# Nanobody variants against a DUF4031 domain-containing protein

The target was a DUF4031 domain-containing protein from Actinomycetota. Its modelled site comprised helical surfaces and neighbouring loops.

Target sequence: MTILIDEARWWFDGRKWCHMVSDVSYDELIAFADGLGIPRRGFQGDHYDIPQEYRPDMIAAGAVEVESRELLRRLRGAGLRLSPTERRARTAAAAKNDPD

Starting nanobody: QVQLQESGGGLVQAGGSLRLSCAASGYTDSIVAIAWYRQAPGKEREFVAAINRDGIALYADSVKGRFTISRDNAKNTVYLQMNSLKPEDTAVYYCAARVDRGPRLDDYWGQGTQVTVSS

Predicted complex (target, then binder):
């Protein structure tokens, strides 16, 4: 299992956010987040957006801190990086499969 | 509000077993996951295991194969079965309930139960 998380540097809606990915599979990422009670609404097609306040819990559960450039490099190297168009299509498909 | 009560801690020799319980009460329908953490003196809090409402379980690498987390929905209780205990498992064990109150998550913590593993 290799879950990667970067620094919380991105401001949106008054909160800092970071990115969390798997360099193995989307299923690994989703299972990791689900097990920690992170809502599926955080899933953005090839990553989760994680608020800064929950970043320590991800690290405690085994997420490895990396720089954002390294996070992206490993996501691409695993063949898991999606374009913005692909992420939107994948997010729309996931919403249909999860009616809640 | 959610309230958590841990039990089952104690003193055990290396190689032994203990079963911890985390009983949840209050507005438990909003709990999305329950987790166990531990903290040894002078160390940071460490994740041990978690289970969500669907039964998906996660384990820290240091406890995989030795510890099992499970839940009894009828009793609103989560268990941590700890086998093959080692002195390095000595810590105060805390359970925590994660509640989704969108857009935020709230965590509620128990008071902790001491586990001591002697050589």
């Amino acid at each position: 299992m290799t879950i990667l998380i970067d620094e919380a540097r991105w401001w949106f809606d008054g909160r800092k956010w970071c990115h969390m990915v798997s360099d193995v599979s989307y299923d690994e990422l989703i299972a990791f987040a689900d097990g920690l009670g992170i809502p599926r609404r955080g899933f953005q097609g090839d990553h989760y957006d994680i608020p800064q306040e929950y970043r320590p819990d991800m690290i405690a559960a085994g997420a490895v801190e990396v720089e954002s450039r390294e996070l992206l490099r490993r996501l691409r190297g695993a063949g898991l990086r999606l374009s913005p168009t692909e992420r939107r299509a994948r997010t729309a498909a996931a919403a249909k499969n999860d009616p809640d | 509000q959610v309230q958590l009560q841990e039990s089952g801690g104690g003193l055990v020799q290396a190689g032994g077993s203990l079963r911890l319980s985390c009983a949840a009460s209050g507005y438990t329908d909003s709990i999305v996951a329950i987790a166990w953490y531990r903290q040894a003196p002078g160390k940071e809090r460490e994740f041990v295991a978690a289970i969500n409402r669907d039964g998906i379980a996660l384990y820290a690498d240091s406890v995989k194969g030795r510890f099992t987390i499970s839940r009894d929905n009828a009793k609103n209780t989560v268990y941590l079965q700890m086998n093959s205990l080692k002195p390095e498992d000595t810590a105060v064990y805390y359970c925590a309930a994660r509640v989704d109150r969108g857009p935020r998550l709230d965590d509620y913590w128990g008071q902790g139960t001491q586990v001591t593993v002697s050589s």

In the starting complex, the nanobody covered a target helix ending in D34, G35 and L36, the following loop from G37 to R41, and a helical face bearing Y54, D57, A60 and A61. All structures and binding changes were computed rather than measured. Numbering runs sequentially along each chain and follows no antibody scheme. Every mutation was made in the nanobody, on the running best, which was replaced only where stated.

## Design 1: V32L

V32, in CDR1, rested against target G37. With V32L, the predicted grip on the target tightened, and this design became the running best. Leucine kept the G37 contact and reached target P39, while binder P103 gained a backbone hydrogen bond to target R41. The longer nonpolar side chain probably covered the loop more fully.

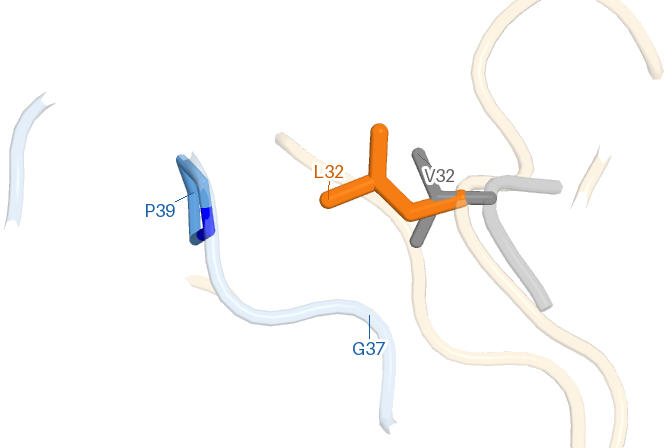
V32L beside target G37 and P39, with the old side chain gray, the new one orange and target residues blue. Dashes in these pictures mark polar contacts in a single prediction; the discussion ignores those that don't recur across predictions.

## Design 2: R104Y/L105W

In CDR3, R104 formed a salt bridge with target E53 but lay near the like-charged target R15. L105 packed against target P39 and Y54, with a backbone hydrogen bond to the latter. The net result of R104Y/L105W was poorer predicted binding. Y104 met target W17 and made a backbone hydrogen bond to R41, and W105 spread over target I38, P39, P51 and Y54. This packing may not have repaid the loss of the salt bridge or of leucine's fit.

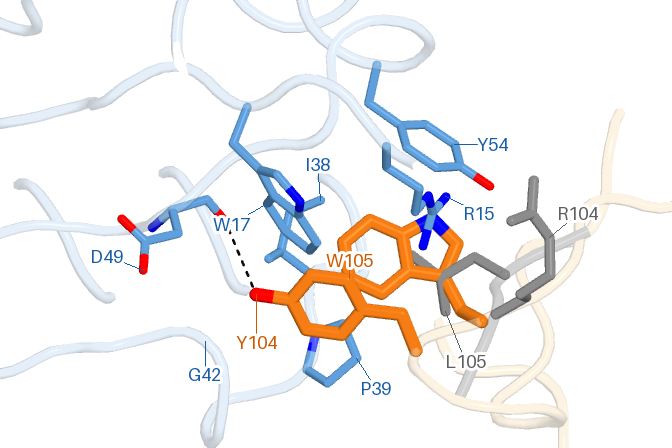
R104Y/L105W with target R15, W17, I38, P39 and Y54.

## Design 3: R98Y/D106L

R98, in CDR3, hydrogen-bonded to the backbone of target L36, lay against G37 and Y54, and formed a salt bridge with D57. Binder D106 only grazed target Y54. R98Y/D106L left the modelled hold far looser than that of the running best. The complex could not be placed reliably. Loss of the arginine's polar network was a plausible cause, although the mutations were not separated.

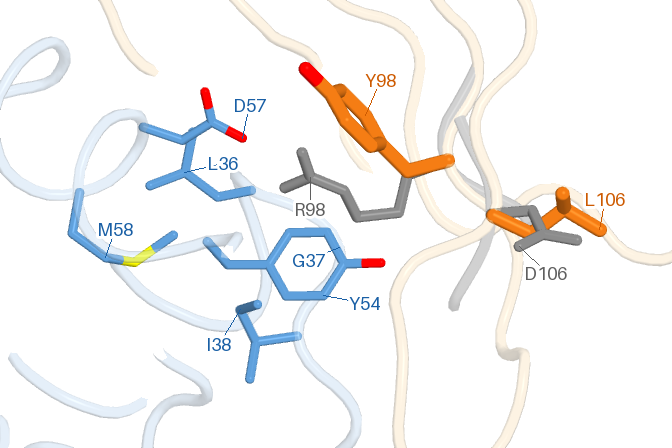
R98Y/D106L with target L36, G37, Y54 and D57.

## Design 4: I56F/D100N

I56, in CDR2, contacted target A31 and G35, and D100, in CDR3, paired with target R41. I56F/D100N showed a large loss in computed affinity. No dependable binding geometry emerged. Phenylalanine may have crowded the helix, and neutral asparagine cannot form a salt bridge, so either could have been responsible.

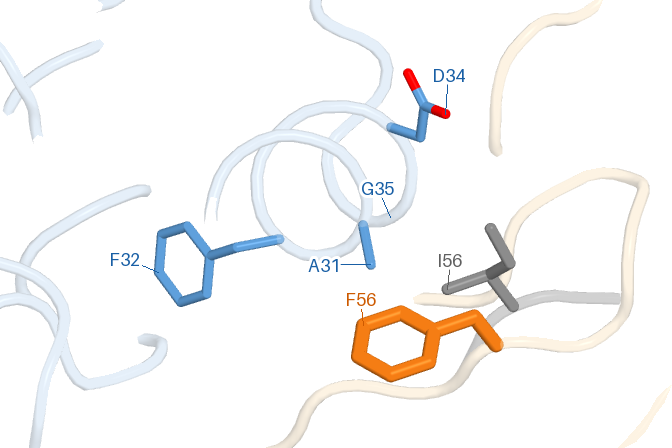
I56F with target A31, F32, D34 and G35.

## Design 5: R98H

Histidine replaced the arginine that engaged target L36, G37, Y54 and D57. If R98H were made, binding would be expected to suffer severely. The nanobody found no well-defined position. Histidine is shorter and mostly uncharged, and probably could not link the L36 backbone to D57.

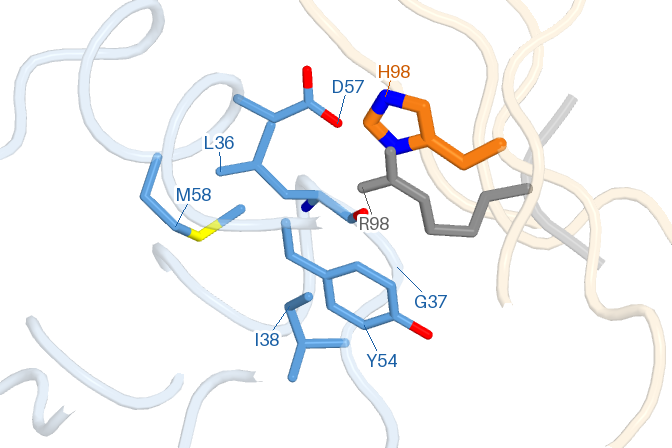
R98H with target L36, G37, Y54 and D57.

## Design 6: G102S/D106F

Both CDR3 residues made only marginal contact, G102 with target R41 and D106 with target Y54. Put simply, G102S/D106F was predicted to make the nanobody stick more tightly, and both mutations were carried forward. S102 made a backbone hydrogen bond to target Y54, whereas F106 merely brushed target L36 and D57. Binder R98 now hydrogen-bonded to target Y54 and the G37 backbone, and binder A33 met target L36, although CDR2 lost packing on target G35. A less flexible loop or removal of a negative charge near target D57 may have helped.

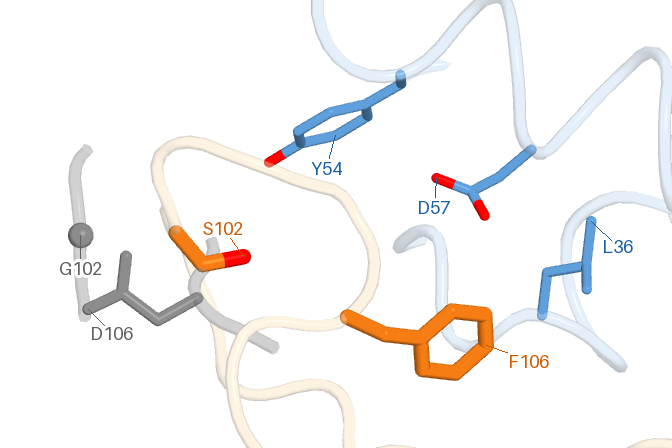
G102S/D106F with target L36, Y54 and D57.

## Design 7: R98Q

In the new running best, R98 both packed against and hydrogen-bonded to target G37 and Y54. The predicted grip of the R98Q variant loosened greatly. Its placement was too uncertain to assign contacts. Glutamine can donate hydrogen bonds, so arginine's reach or charge apparently mattered as well.

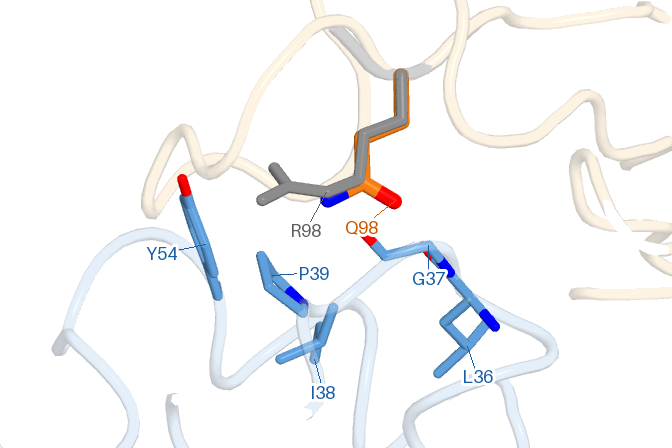
R98Q with target L36, G37, P39 and Y54.

## Design 8: R98M/S102V

These mutations replaced R98, which held target G37 and Y54, and S102, which had a backbone hydrogen bond to Y54. The outcome of R98M/S102V was much poorer predicted binding, without a trustworthy model of the complex. Methionine is long but lacks arginine's charge and hydrogen-bond donors. That explanation agreed with the other R98 variants, though valine may have contributed.

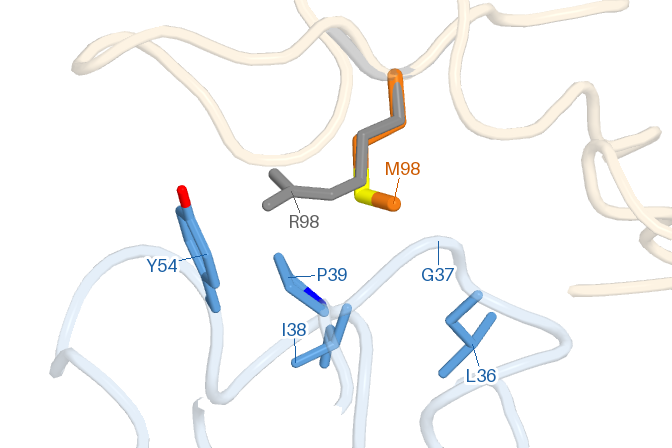
R98M with target L36, G37, P39 and Y54.

## Design 9: A50F/R101L

A50, in CDR2, lightly touched target G35 and L36, and R101, in CDR3, sat near the like-charged target R41. A50F/R101L left the computed hold much looser than that of the running best. No settled arrangement was obtained. There may have been no room for a ring at position 50, but the effect of losing R101 could not be excluded.

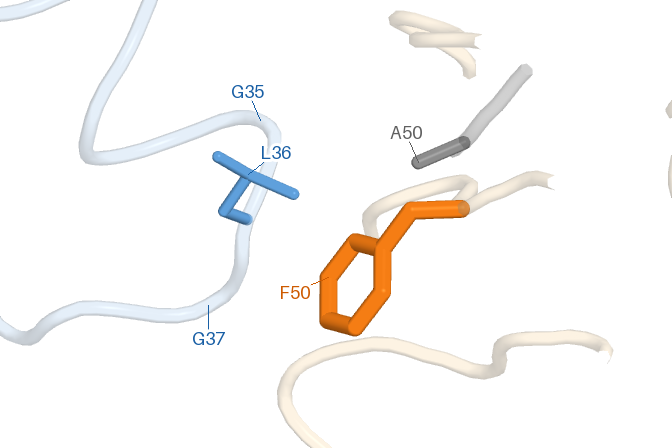
A50F with target G35, L36 and G37.

## Design 10: A33Y/R104Y

A33, in CDR1, sat against target L36, while R104 now only skimmed target Y54. A33Y/R104Y gave a large loss in predicted affinity, and the binding mode was unresolved. Tyrosine may have been too large for the space alanine occupied. However, R104Y had also been part of the unfavourable design 2, so neither mutation could be singled out.

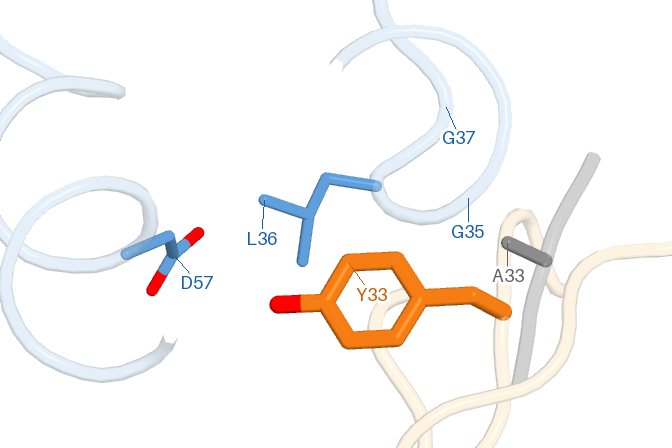
A33Y with target G35, L36, G37 and D57.

## Design 11: I51M

I51, in CDR2, made only glancing contact with target G35. If I51M were made, binding would be expected to stay about the same, and the mutation was not retained. Methionine touched G35 just as lightly, consistent with a peripheral role. Elsewhere, binder R45 gained a salt bridge with target D57, and binder P103 lost its backbone hydrogen bond to target R15.

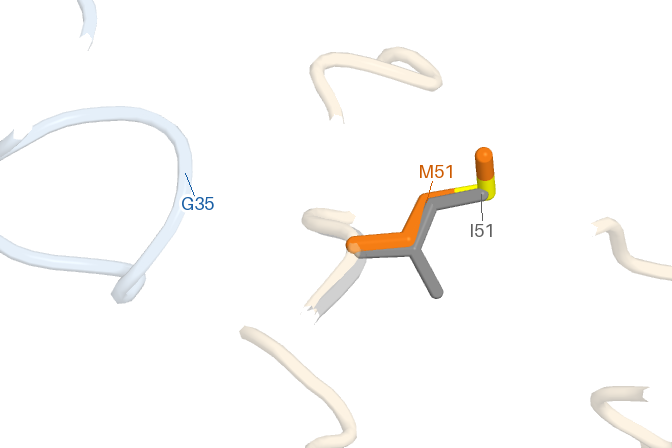
I51M with target G35.

## Design 12: S102G/P103G

In CDR3, S102 and P103 made backbone hydrogen bonds to target Y54 and R15, respectively. In short, S102G/P103G made the modelled nanobody stick less tightly. G102 had no persistent contact, and the bond from position 103 moved to target R41. Binder R98 traded its hydrogen bonds with target G37 and Y54 for the L36 backbone. Consecutive glycines probably made the loop more costly to order.

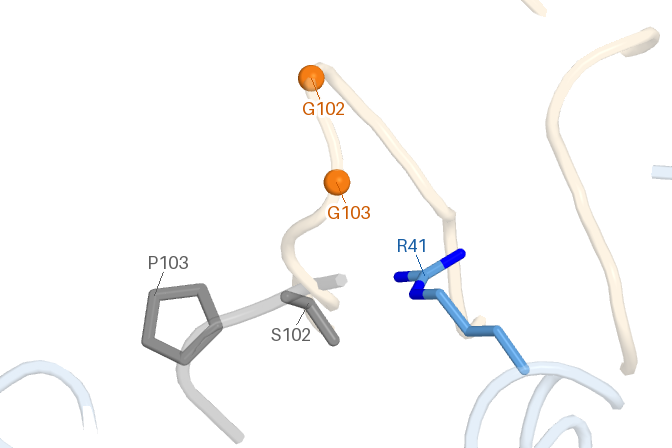
S102G/P103G with target R41.

## Design 13: P103G

P103, with its backbone hydrogen bond to target R15, was here replaced alone. The predicted grip of the P103G variant loosened. The nanobody shifted, G103 bonded through the backbone to target R41, and binder R98 rearranged as in design 12. Losing proline was thus unfavourable by itself, probably because its ring restrained CDR3.

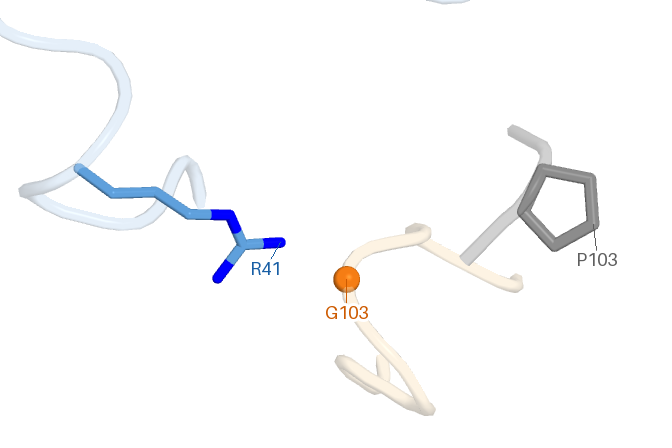
P103G with target R41.

## Design 14: R101T

R101 placed a positive charge close to target R41. The result of R101T was poorer computed binding. Threonine made no lasting contact, and although binder F106 settled onto target L36, binder D100 lost its salt bridge with R41. Despite the apparent repulsion, R101 may have helped to position its acidic neighbour.

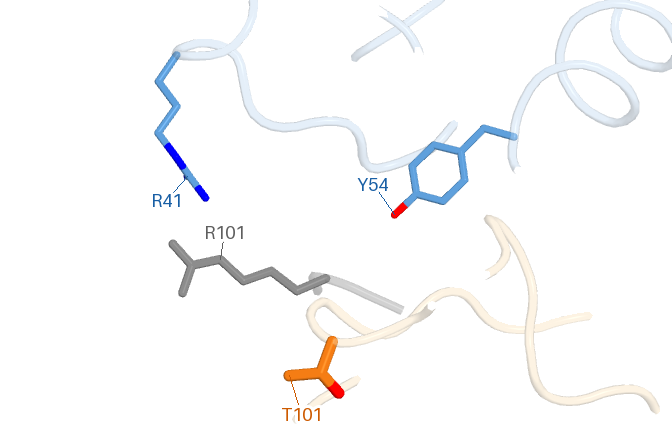
R101T with target R41 and Y54.

## Design 15: R104W

R104 was only in slight contact with target Y54. R104W left the predicted hold looser than that of the running best. Tryptophan lay across target W17, I38, P39, P51 and Y54, but binder A33 lost its packing on target L36, and binder R98 lost its hydrogen bonds to target G37 and Y54. The ring may have been accommodated at a cost elsewhere, though the contacts alone did not explain the result.

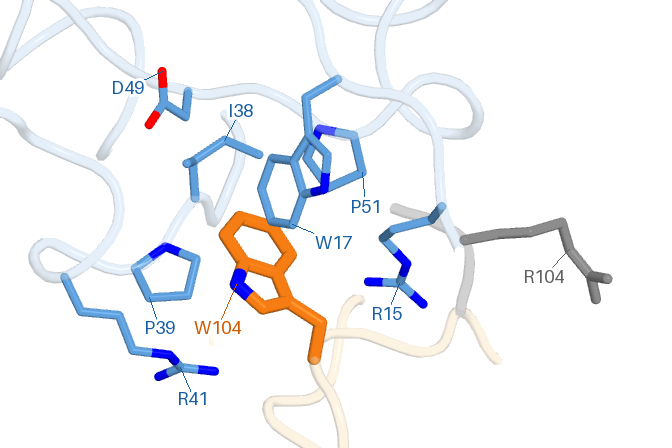
R104W with target R15, W17, I38, P39 and P51.

## Design 16: D100F

Binder D100 formed a salt bridge with target R41. D100F produced a large loss in computed affinity. Phenylalanine rested on target P39 and R41, but nonpolar contact apparently could not replace the charge pair. Designs 4 and 14 were consistent with this reading.

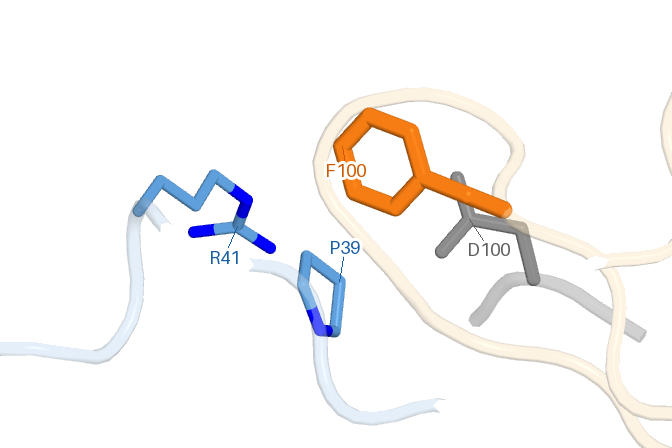
D100F with target P39 and R41.

## Design 17: S102R

S102 contributed a backbone hydrogen bond to target Y54. If S102R were made, binding would be expected to improve, and this design became the running best. R102 formed salt bridges with the target's own D98 and D100, at its C-terminal end, which probably outweighed the nearness of target R41. The nanobody shifted, bringing binder L32, Y37 and N52 against target P39, D57 and G35, respectively. The binder A33 and R98 contacts lost in design 15 were lost here too, suggesting that those particular contacts were dispensable.

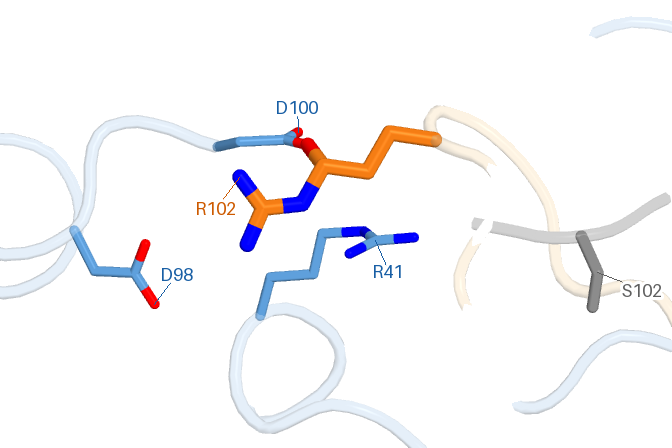
S102R with target R41, D98 and D100.

## Design 18: P103G on the S102R background

P103 now made its backbone hydrogen bond to target R41. Put simply, P103G was predicted to make this nanobody stick far less tightly. Glycine kept that bond, but binder R104 lost its hydrogen bond to the target D13 backbone and its packing on R15, and binder D107 approached the like-charged target D57. Proline again seemed to matter for the shape of the loop.

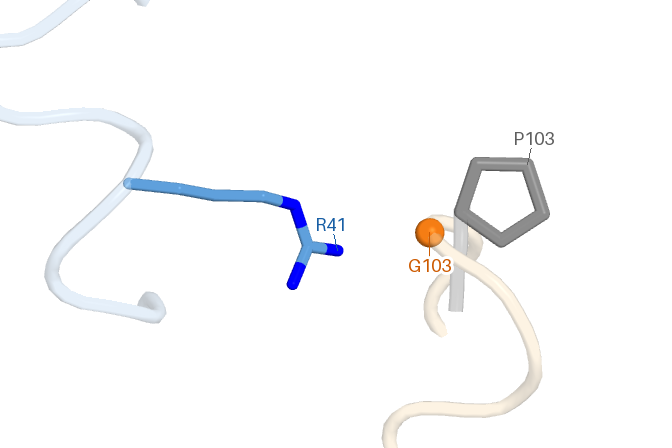
P103G with target R41.

## What the predictions favored

The best overall was design 17, which carried V32L/G102R/D106F relative to the start. It was predicted to bind far better than the starting nanobody, with a confidently modelled interface.

Final sequence: QVQLQESGGGLVQAGGSLRLSCAASGYTDSILAIAWYRQAPGKEREFVAAINRDGIALYADSVKGRFTISRDNAKNTVYLQMNSLKPEDTAVYYCAARVDRRPRLFDYWGQGTQVTVSS

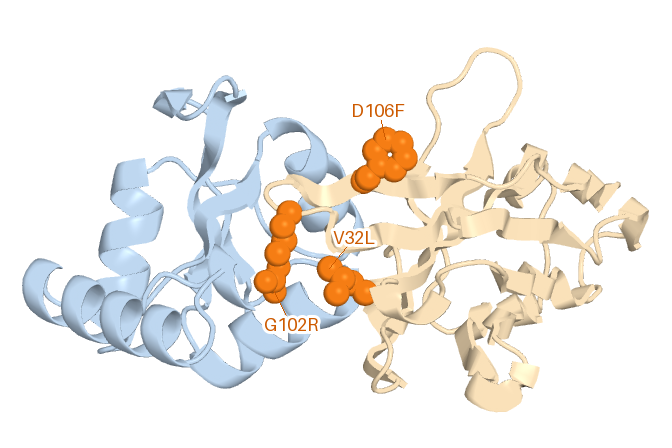
The whole final complex, with the target pale blue, the nanobody pale orange and side chains that differ from the start as orange spheres.

The predictions favored a CDR3 with charges matched to the target. Binder R98 joined the target L36 backbone to D57 while lying against G37 and Y54, and every design that replaced it fared far worse. An aspartate at binder position 100 paired with target R41, and an arginine at 102 reached the target's acidic end. Binder R101 and P103 appeared to support this arrangement, and F106 was favored together with G102S but was never tested alone.

Around these charges, the preferred surface was largely nonpolar. Leucine outperformed valine at binder position 32, over target G37 and P39, and binder L105 covered target P39 and Y54. Binder F47, I56 and L58 lay on the helices, while binder Y37 and N52 hydrogen-bonded to target D57 and the D34 backbone, respectively. Among these positions, only 32 was varied individually.

The predictions argued against glycine at binder position 103, removal of the charges at 98, 100 or 101, and aromatic residues at 104. Larger aromatic side chains at 33, 50, 56 and 105 were also disfavored, although only in paired mutations. Neither broader packing nor relief of an apparent charge repulsion was enough to ensure better predicted binding.